Designing a minibinder for a DUF5615 family PIN-like protein

A tryptophan on one of the target's helices stood out at this binding site, with side chains from two binder helices gathered around its broad ring. The target was a DUF5615 family PIN-like protein from Synechococcales, and its partner was a 77-residue minibinder. Nothing here was measured: every structure and every effect on binding is a computed prediction.

Target sequence: MHVGLAGAKDAAVFAHALARDQIVVTVNVGDFIRLAATIEVHPGVIALREAGLSAEQQWLRVQSACQLIQQRKDTDLINRVLEIQSEAVDVWHEIPAS

Starting binder sequence: MSKERQKKFLEKFNELLSDPDVNKVMKEIFVSGVENGLIVIFGLDQKEEKVKILLFKDGKLIKEIDEDYIYKLVKEQ

Predicted structure:
Amino acid sequence: MHVGLAGAKDAAVFAHALARDQIVVTVNVGDFIRLAATIEVHPGVIALREAGLSAEQQWLRVQSACQLIQQRKDTDLINRVLEIQSEAVDVWHEIPAS
Amino acid sequence: MSKERQKKFLEKFNELLSDPDVNKVMKEIFVSGVENGLIVIFGLDQKEEKVKILLFKDGKLIKEIDEDYIYKLVKEQ
């Protein structure tokens, strides 16, 4: 049973990011969405849903997500998780809901 | 984090990525980190409002790379 151990490592990273107002980039969407739901206020999460991406493909997705957010003039990531599903598809999650 | 800091982070981050030489260095840091099983986090330094890259191994912060160091690496290319 390794779920608790993996979650503890992710929680420590998330806690560090909260303390320093940092955006979290992760390929483990389920764990970070669940962690974000337990926090009253967080700086935002950019989550890569698409599995099997090489590290270079992940870089491309992060880069594209940040450019798309800026182009849409919607820069508010507070209590939001941006889920990247493909090169052209993203989904906003407001977690926790305000 | 304030909306102002989030806006500043995105502006600074995308500005860095628009420079091909800087983009290459940041990509190499990210790719190497991911390939070595690290979690890579990007953020804005609270004091100087400069971009930082944080590398975590097994939930423990092992390296911080600030914007000034990124530019130093660019010059070494």
């Amino acid at each position: 049973m390794h779920v608790g151990l993996a979650g503890a490592k992710d929680a420590a990273v998330f806690a560090h990011a909260l303390a320093r107002d940092q955006i979290v980039v992760t390929v483990n969407v389920g764990d970070f969405i669940r962690l974000a739901a337990t926090i009253e206020v967080h700086p935002g999460v950019i989550a890569l849903r698409e599995a099997g991406l090489s590290a270079e493909q992940q870089w491309l997705r992060v880069q594209s997500a940040c450019q798309l957010i800026q182009q849409r003039k919607d820069t508010d990531l507070i209590n939001r998780v941006l889920e990247i599903q493909s090169e052209a598809v993203d989904v906003w999650h407001e977690i926790p809901a305000s | 984090m304030s909306k102002e800091r989030q806006k500043k982070f995105l502006e600074k981050f995308n500005e860095l990525l628009s420079d091909p030489d800087v983009n290459k260095v940041m990509k190499e840091i990210f790719v190497s980190g991911v390939e070595n099983g690290l979690i890579v986090i990007f953020g804005l330094d609270q004091k100087e409002e400069k971009v930082k890259i944080l590398l975590f191994k097994d939930g423990k912060l092992i390296k911080e790379i600030d914007e000034d160091y990124i530019y130093k690496l660019v010059k070494e290319q």

That tryptophan, Trp59, was surrounded by binder residues including Phe13, Leu17, Met26 and Phe30. The binder's first helix also ran past target Cys66 and Ile69, while its first strand lay beside the target strand running from Ile23 to Val25. A script chose the substitutions. Each candidate was built on the incumbent, the best design so far, and compared with it.

The first candidate carried Gln6Met, in the binder's first helix, and performed about as well as the starting design in silico. The glutamine had hydrogen-bonded to the backbone of target Pro43 and Leu77. Methionine gave up those bonds and rested against target Ile23, Thr75 and Leu77. Nonpolar contact may have made up for the lost polar bonds, and the starting design remained the incumbent.

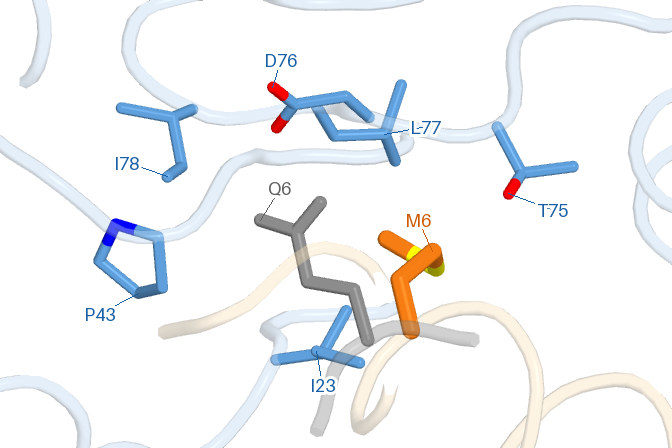
Gln6Met, with the old side chain in gray, the new one in orange, and target residues including Ile23, Pro43 and Leu77 in blue. Dashes in these pictures mark polar contacts in a single prediction; the description keeps to bonds found in a majority of the models.

Glu11Leu, further along that helix, left predicted binding essentially unchanged and was not kept. Both side chains only grazed target Gln70, so the leucine probably had little opportunity to bury its greasy surface.

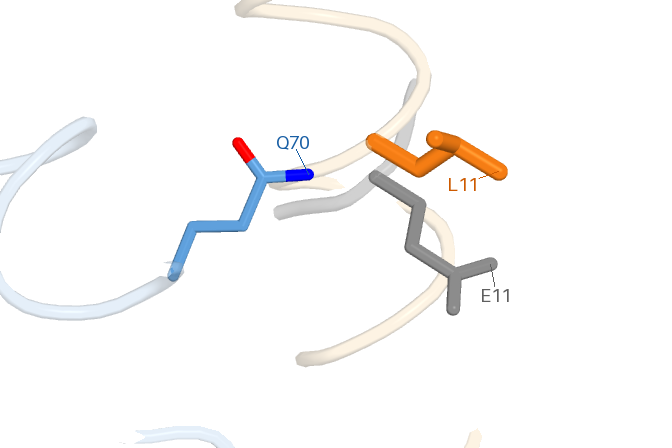
Glu11Leu beside target Gln70.

Arg5Asn and Leu10Asn came together in the first helix, and the calculation was indifferent to the pair. Binder position 5 stayed at the fringe, near target Asp21. Leu10 had nestled against target Cys66 and Ile69, whereas asparagine made only glancing contact with Ile69, Gln70 and Thr75. The contacts did not explain why that loss was tolerated. The incumbent stayed.

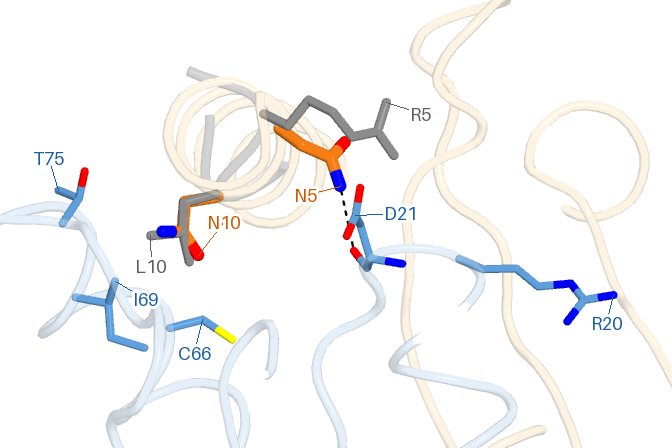
Arg5Asn and Leu10Asn with target Arg20, Asp21, Cys66, Ile69 and Thr75.

Leu17Val, also in the first helix, gave a candidate about as likely to bind as the incumbent, by the model. The shorter valine still reached target Trp59 and Gln63, apparently doing the same job. Elsewhere, binder Gln6 gained contact with target Ile23, and binder Met1 lost touch with target Pro43. Leucine was retained.

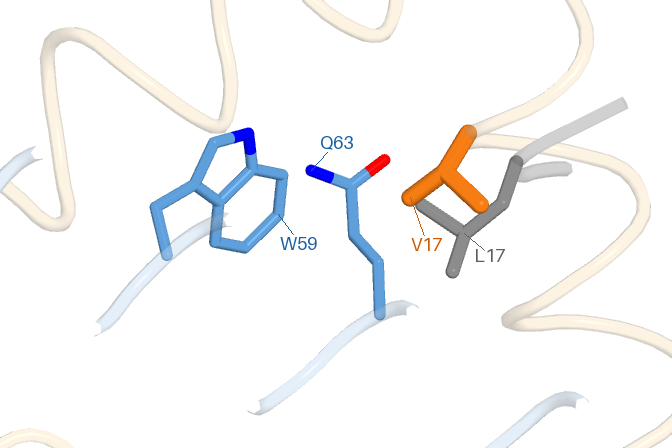
Leu17Val next to target Trp59 and Gln63.

With Leu10Phe, predicted binding stayed level. The aromatic ring preserved the leucine's contacts with target Cys66 and Ile69 and extended to Ile23, Ile46 and Leu77. This hydrophobic patch had room for a larger side chain, but filling it earned no clear advantage, and the substitution was dropped.

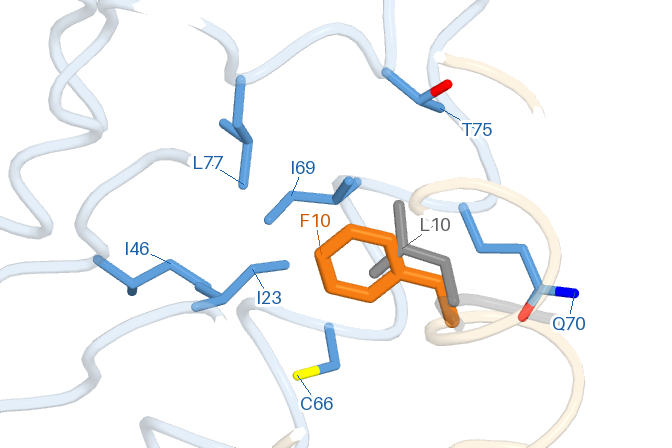
Leu10Phe among target residues including Ile23, Ile46, Cys66, Ile69 and Leu77.

Val31Ile in the second helix and Ile39Leu in the first strand together matched the incumbent in silico without replacing it. Binder position 31 still leaned on target Ala55 and Glu56, while position 39 kept target Val13 and added Phe32. Binder Lys27 gained a salt bridge to target Glu56, but the backbone hydrogen bond from binder Met1 to target Asp21 disappeared. These conservative swaps seemed to trade small gains for small losses.

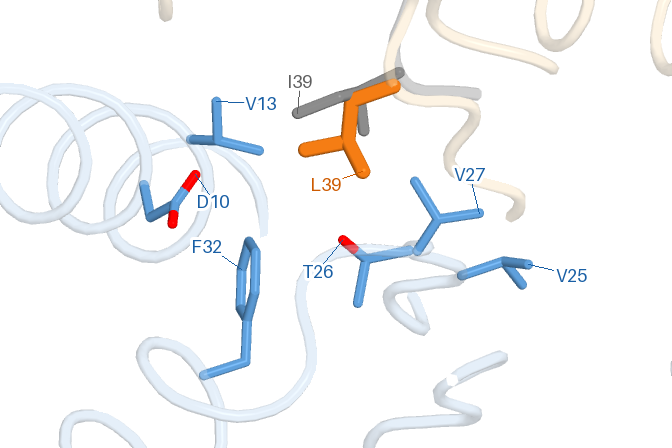
Ile39Leu with nearby target residues, including Val13, Val25 and Phe32.

The pairing of Asn14Leu in the first helix with Met26Leu in the second was neither favored nor disfavored by the calculation. Binder Asn14 had hydrogen-bonded to target Gln70 and the backbone of Cys66. Leucine covered the same patch without those bonds, and at position 26 leucine took over the methionine's contact with target Trp59. Keeping both surfaces covered may have been enough. Neither substitution was carried forward.

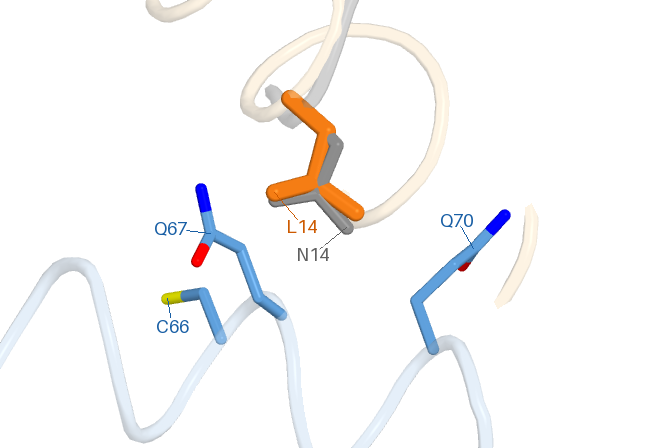
Asn14Leu facing target Cys66, Gln67 and Gln70.

Met26Phe, tried alone, made no appreciable difference to predicted binding. Phenylalanine lay against target Trp59 as methionine and leucine had, suggesting that this position accepted nonpolar side chains of several shapes. The starting design was still the incumbent.

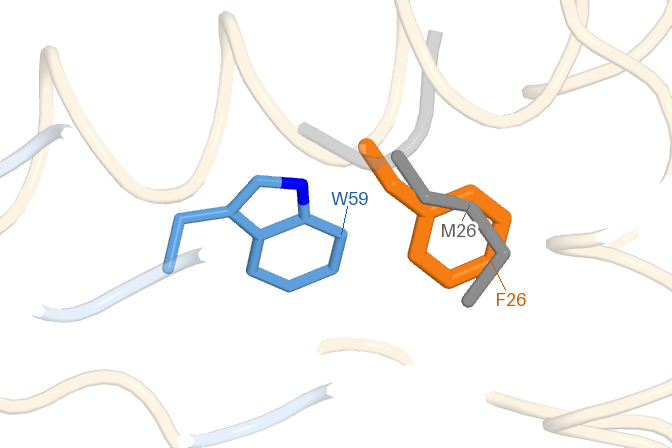
Met26Phe beside target Trp59.

Met1Arg, at the binder's amino terminus, was combined with Arg5Asn, and the candidate tied with the incumbent in silico. Methionine had touched target Asp21 and Pro43, but arginine found no stable partner, and position 5 remained peripheral. Binder Ser2 picked up a hydrogen bond to target Asp21, perhaps replacing the one made by the Met1 backbone. The pair was set aside.

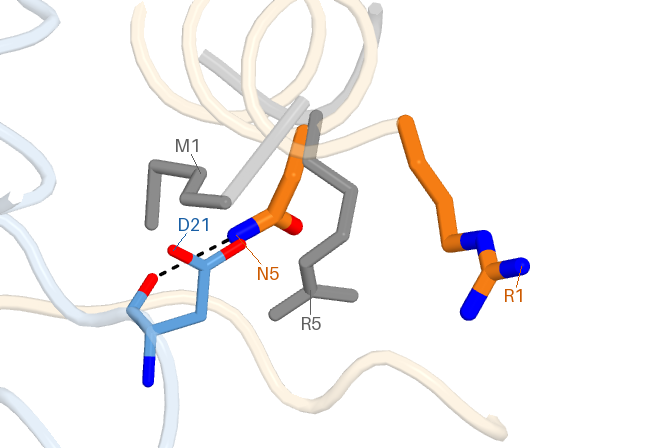
Met1Arg and Arg5Asn near target Asp21, with the old binder superimposed on the new pose.

Ile41Thr, in the first strand, was predicted to boost binding by a large margin. Isoleucine had sat against target Val13, Gln22 and Val24. Threonine let go of Val13, kept the other contacts and added a hydrogen bond to Gln22. Its neighbors gained too: binder Val40 formed a backbone-to-backbone hydrogen bond with target Val25, and the backbone of binder Phe42 bonded to target Gln22. Binder Phe30 also reached target Val25, although binder Phe13 lost target Val62.

Threonine shares the branched shape that suits isoleucine to a strand, but it is smaller and carries a hydroxyl. It plausibly offered the target's polar glutamine a better partner while letting the strands pair more fully. This candidate became the incumbent.

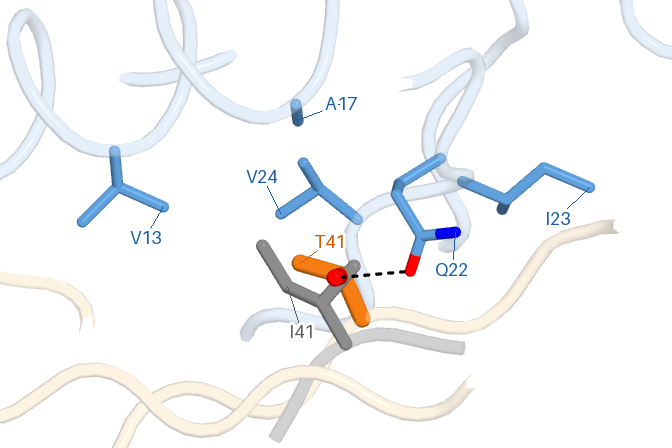
Ile41Thr with target Val13, Ala17, Gln22, Ile23 and Val24.

Adding Met1Leu at the terminus and Gly43Met in the first strand produced a candidate that greatly underperformed the new incumbent in silico. Leucine kept target Asp21 and Pro43 and spread onto Val41, His42 and Ile78. At binder position 43, where glycine had hardly met the target, methionine pressed against Arg20 and Gln22. The backbone bond between binder Val40 and target Val25 was lost, as was the contact of binder Phe30 with that valine. Extra bulk may have pried at the strand pairing, though neither substitution was tested alone. Both were discarded.

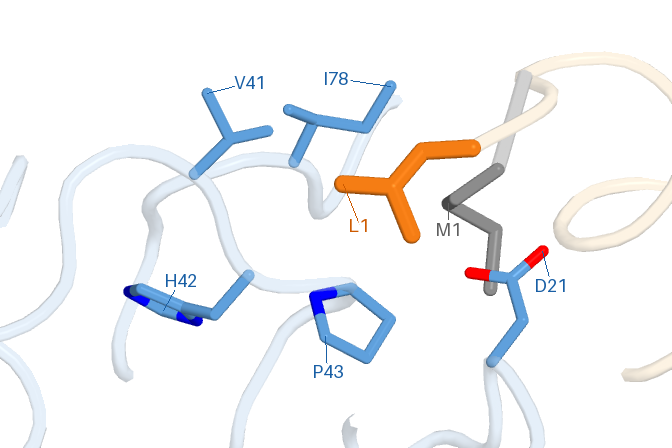
Met1Leu among target Asp21, Val41, His42, Pro43 and Ile78.

Gln6Asn was neutral in the calculation, leaving the incumbent in place. The shorter amide still hydrogen-bonded to the backbone of target Pro43 and Leu77, and it exchanged contact with target Ile23 for Ile78. Preserving the chemistry apparently preserved the fit against these loops.

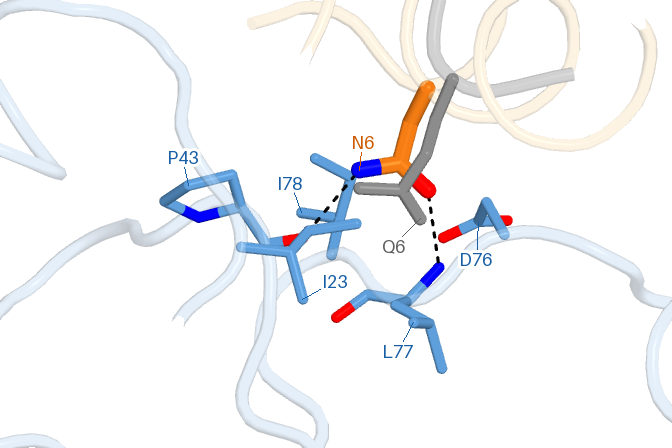
Gln6Asn with target Ile23, Pro43, Asp76, Leu77 and Ile78.

By the model, Asn23Tyr in the second helix made binding neither more nor less likely. Tyrosine hydrogen-bonded to target Trp59 and Gln63, as asparagine had, and also laid its ring against them. However, binder Met26 and Phe42 both lost contact with Trp59, so the larger residue may simply have redistributed the packing around the tryptophan. Asparagine stayed.

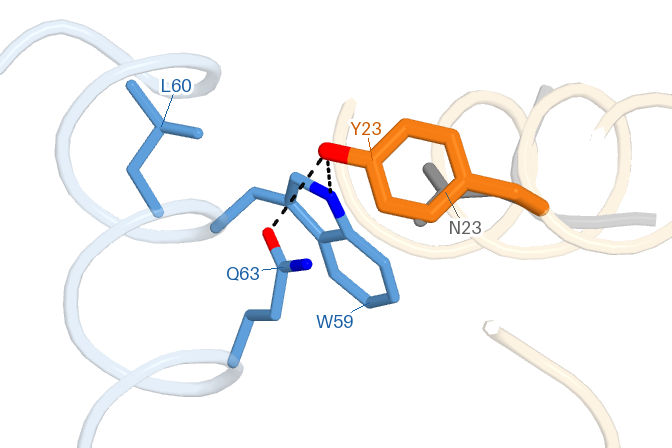
Asn23Tyr alongside target Trp59, Leu60 and Gln63.

Gln6Trp in the first helix and Phe30Arg in the second were together predicted to diminish binding. The new tryptophan kept the hydrogen bond to the backbone of target Pro43, lost the one to Leu77 and reached Ile69 and Ile78. Binder Phe30 had been seated among target Val25, Gln58, Trp59 and Val62, whereas arginine merely brushed Ala55. Binder Asn14 also lost its hold on target Cys66. A charged residue abandoning a largely hydrophobic pocket was a plausible cause, but the two effects could not be separated. The incumbent held.

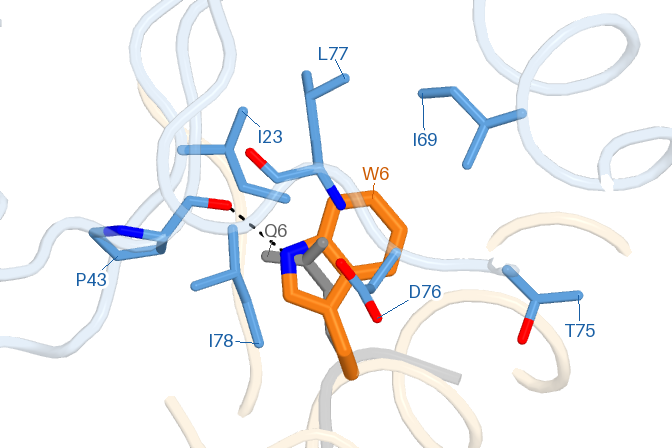
Gln6Trp amid target residues including Ile23, Pro43, Ile69 and Leu77.

Phe30Met on its own ran about even with the incumbent in silico and was not adopted. Methionine retained target Val25 and Trp59 while giving up Gln58 and Val62, and the shifts elsewhere included a salt bridge from binder Lys27 to target Glu56. A flexible nonpolar side chain seemed an adequate stand-in for the ring.

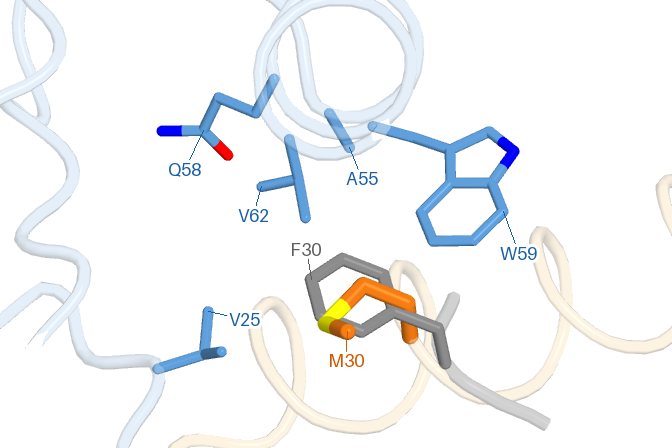
Phe30Met with target Val25, Ala55, Gln58, Trp59 and Val62.

Lys52Tyr, in the second strand, was strongly disfavored by the calculation. Lysine had placed its positive charge near that of target Arg20. Tyrosine removed the apparent repulsion, made close contact with target Arg20 and Gln22, and hydrogen-bonded to both. Meanwhile, binder Gln46 lost its hydrogen bond to the backbone of target Ala19 and its contact with Arg20. Disturbing that binder loop may have mattered, but the contacts did not fully explain so large a drop. Lysine was kept.

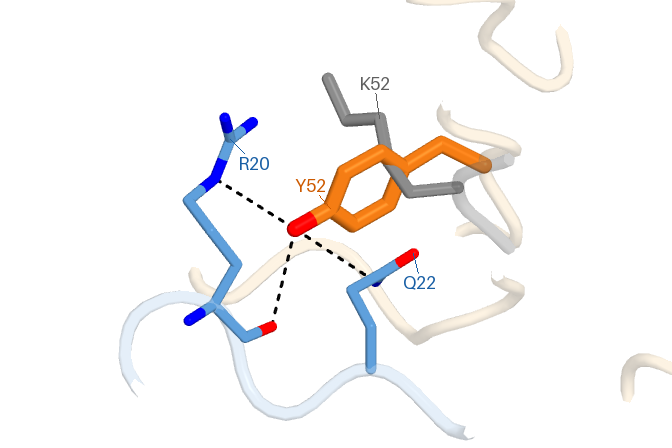
Lys52Tyr beside target Arg20 and Gln22.

Phe30Tyr in the second helix, paired with Phe42Ile in the first strand, outperformed the incumbent in silico. Tyrosine kept the ring's contacts with target Val25, Gln58, Trp59 and Val62 and added a hydrogen bond to Gln58. Isoleucine no longer reached target Trp59, but it preserved the contact with Val25 and the backbone hydrogen bonds to Gln22 and Ile23. The hydroxyl may have suited the pocket's polar rim, and isoleucine's preference for strands may have helped too. Neither was tested alone, so the credit belonged to the pair, which joined Ile41Thr in the new incumbent.

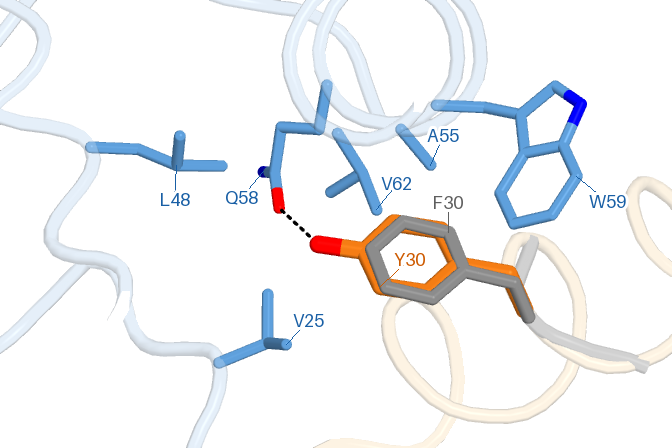
Phe30Tyr among target Val25, Leu48, Ala55, Gln58, Trp59 and Val62.

Glu11Lys in the first helix and Val40Pro in the first strand made the design much less likely to bind, by the model. Binder position 11 still only skimmed target Gln70. Proline, which has no backbone amide hydrogen to donate, lost the valine's hydrogen bond to target Val25 and scarcely touched that residue. Binder Leu10 and Asn14 also lost interactions with target Cys66. Disrupted strand pairing seemed the likelier cause, although a contribution from the charge reversal could not be excluded. Neither substitution was kept.

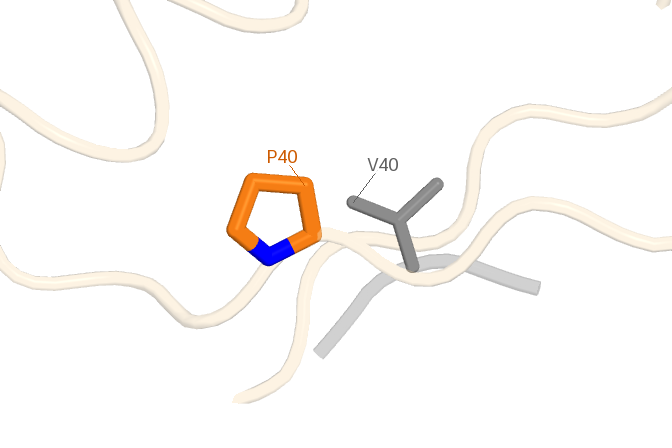
Val40Pro, with no target residue near enough to be drawn.

The best design overall therefore carried Phe30Tyr, Ile41Thr and Phe42Ile. It far outperformed the starting design in silico, and its interface was predicted with confidence.

Final binder sequence: MSKERQKKFLEKFNELLSDPDVNKVMKEIYVSGVENGLIVTIGLDQKEEKVKILLFKDGKLIKEIDEDYIYKLVKEQ

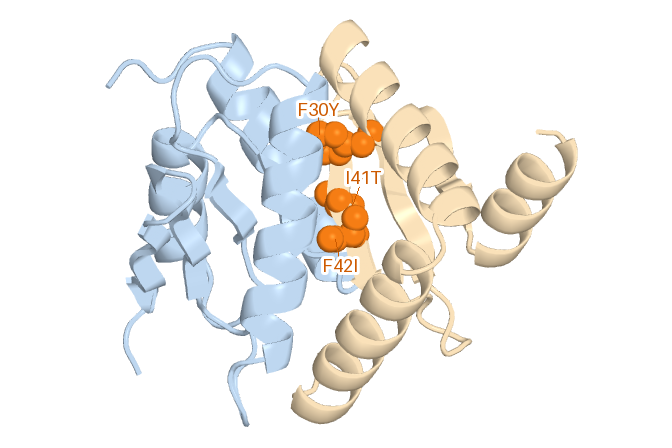
The whole final complex, with the target in pale blue, the binder in pale orange, and the side chains changed by Phe30Tyr, Ile41Thr and Phe42Ile as orange spheres.

Against this target, the predictions most clearly favored a binder strand paired closely with the target from Gln22 to Val25. Binder positions 40 and 42 supplied backbone hydrogen bonds, with valine and isoleucine serving well. Between them, the small, polar threonine at position 41 was much preferred to isoleucine beside target Gln22. In the pocket next to target Trp59, the predictions favored an aromatic or otherwise hydrophobic side chain at binder position 30: phenylalanine and methionine were comparable, and the best design had a tyrosine bonded to target Gln58.

Around that core, the predictions allowed more freedom. Binder positions 17, 26, 31 and 39 accepted other nonpolar residues, while positions 6, 10, 14 and 23 tolerated quite different side chains without clear gain. The predictions went against tyrosine at position 52, despite its attractive contacts, and against candidates containing arginine at 30, proline at 40 or methionine at 43, though each of those three came with a second substitution. What they favored was a filled pocket beside the target's tryptophan and an uncrowded, well-paired strand with a hydrogen-bonding partner for target Gln22.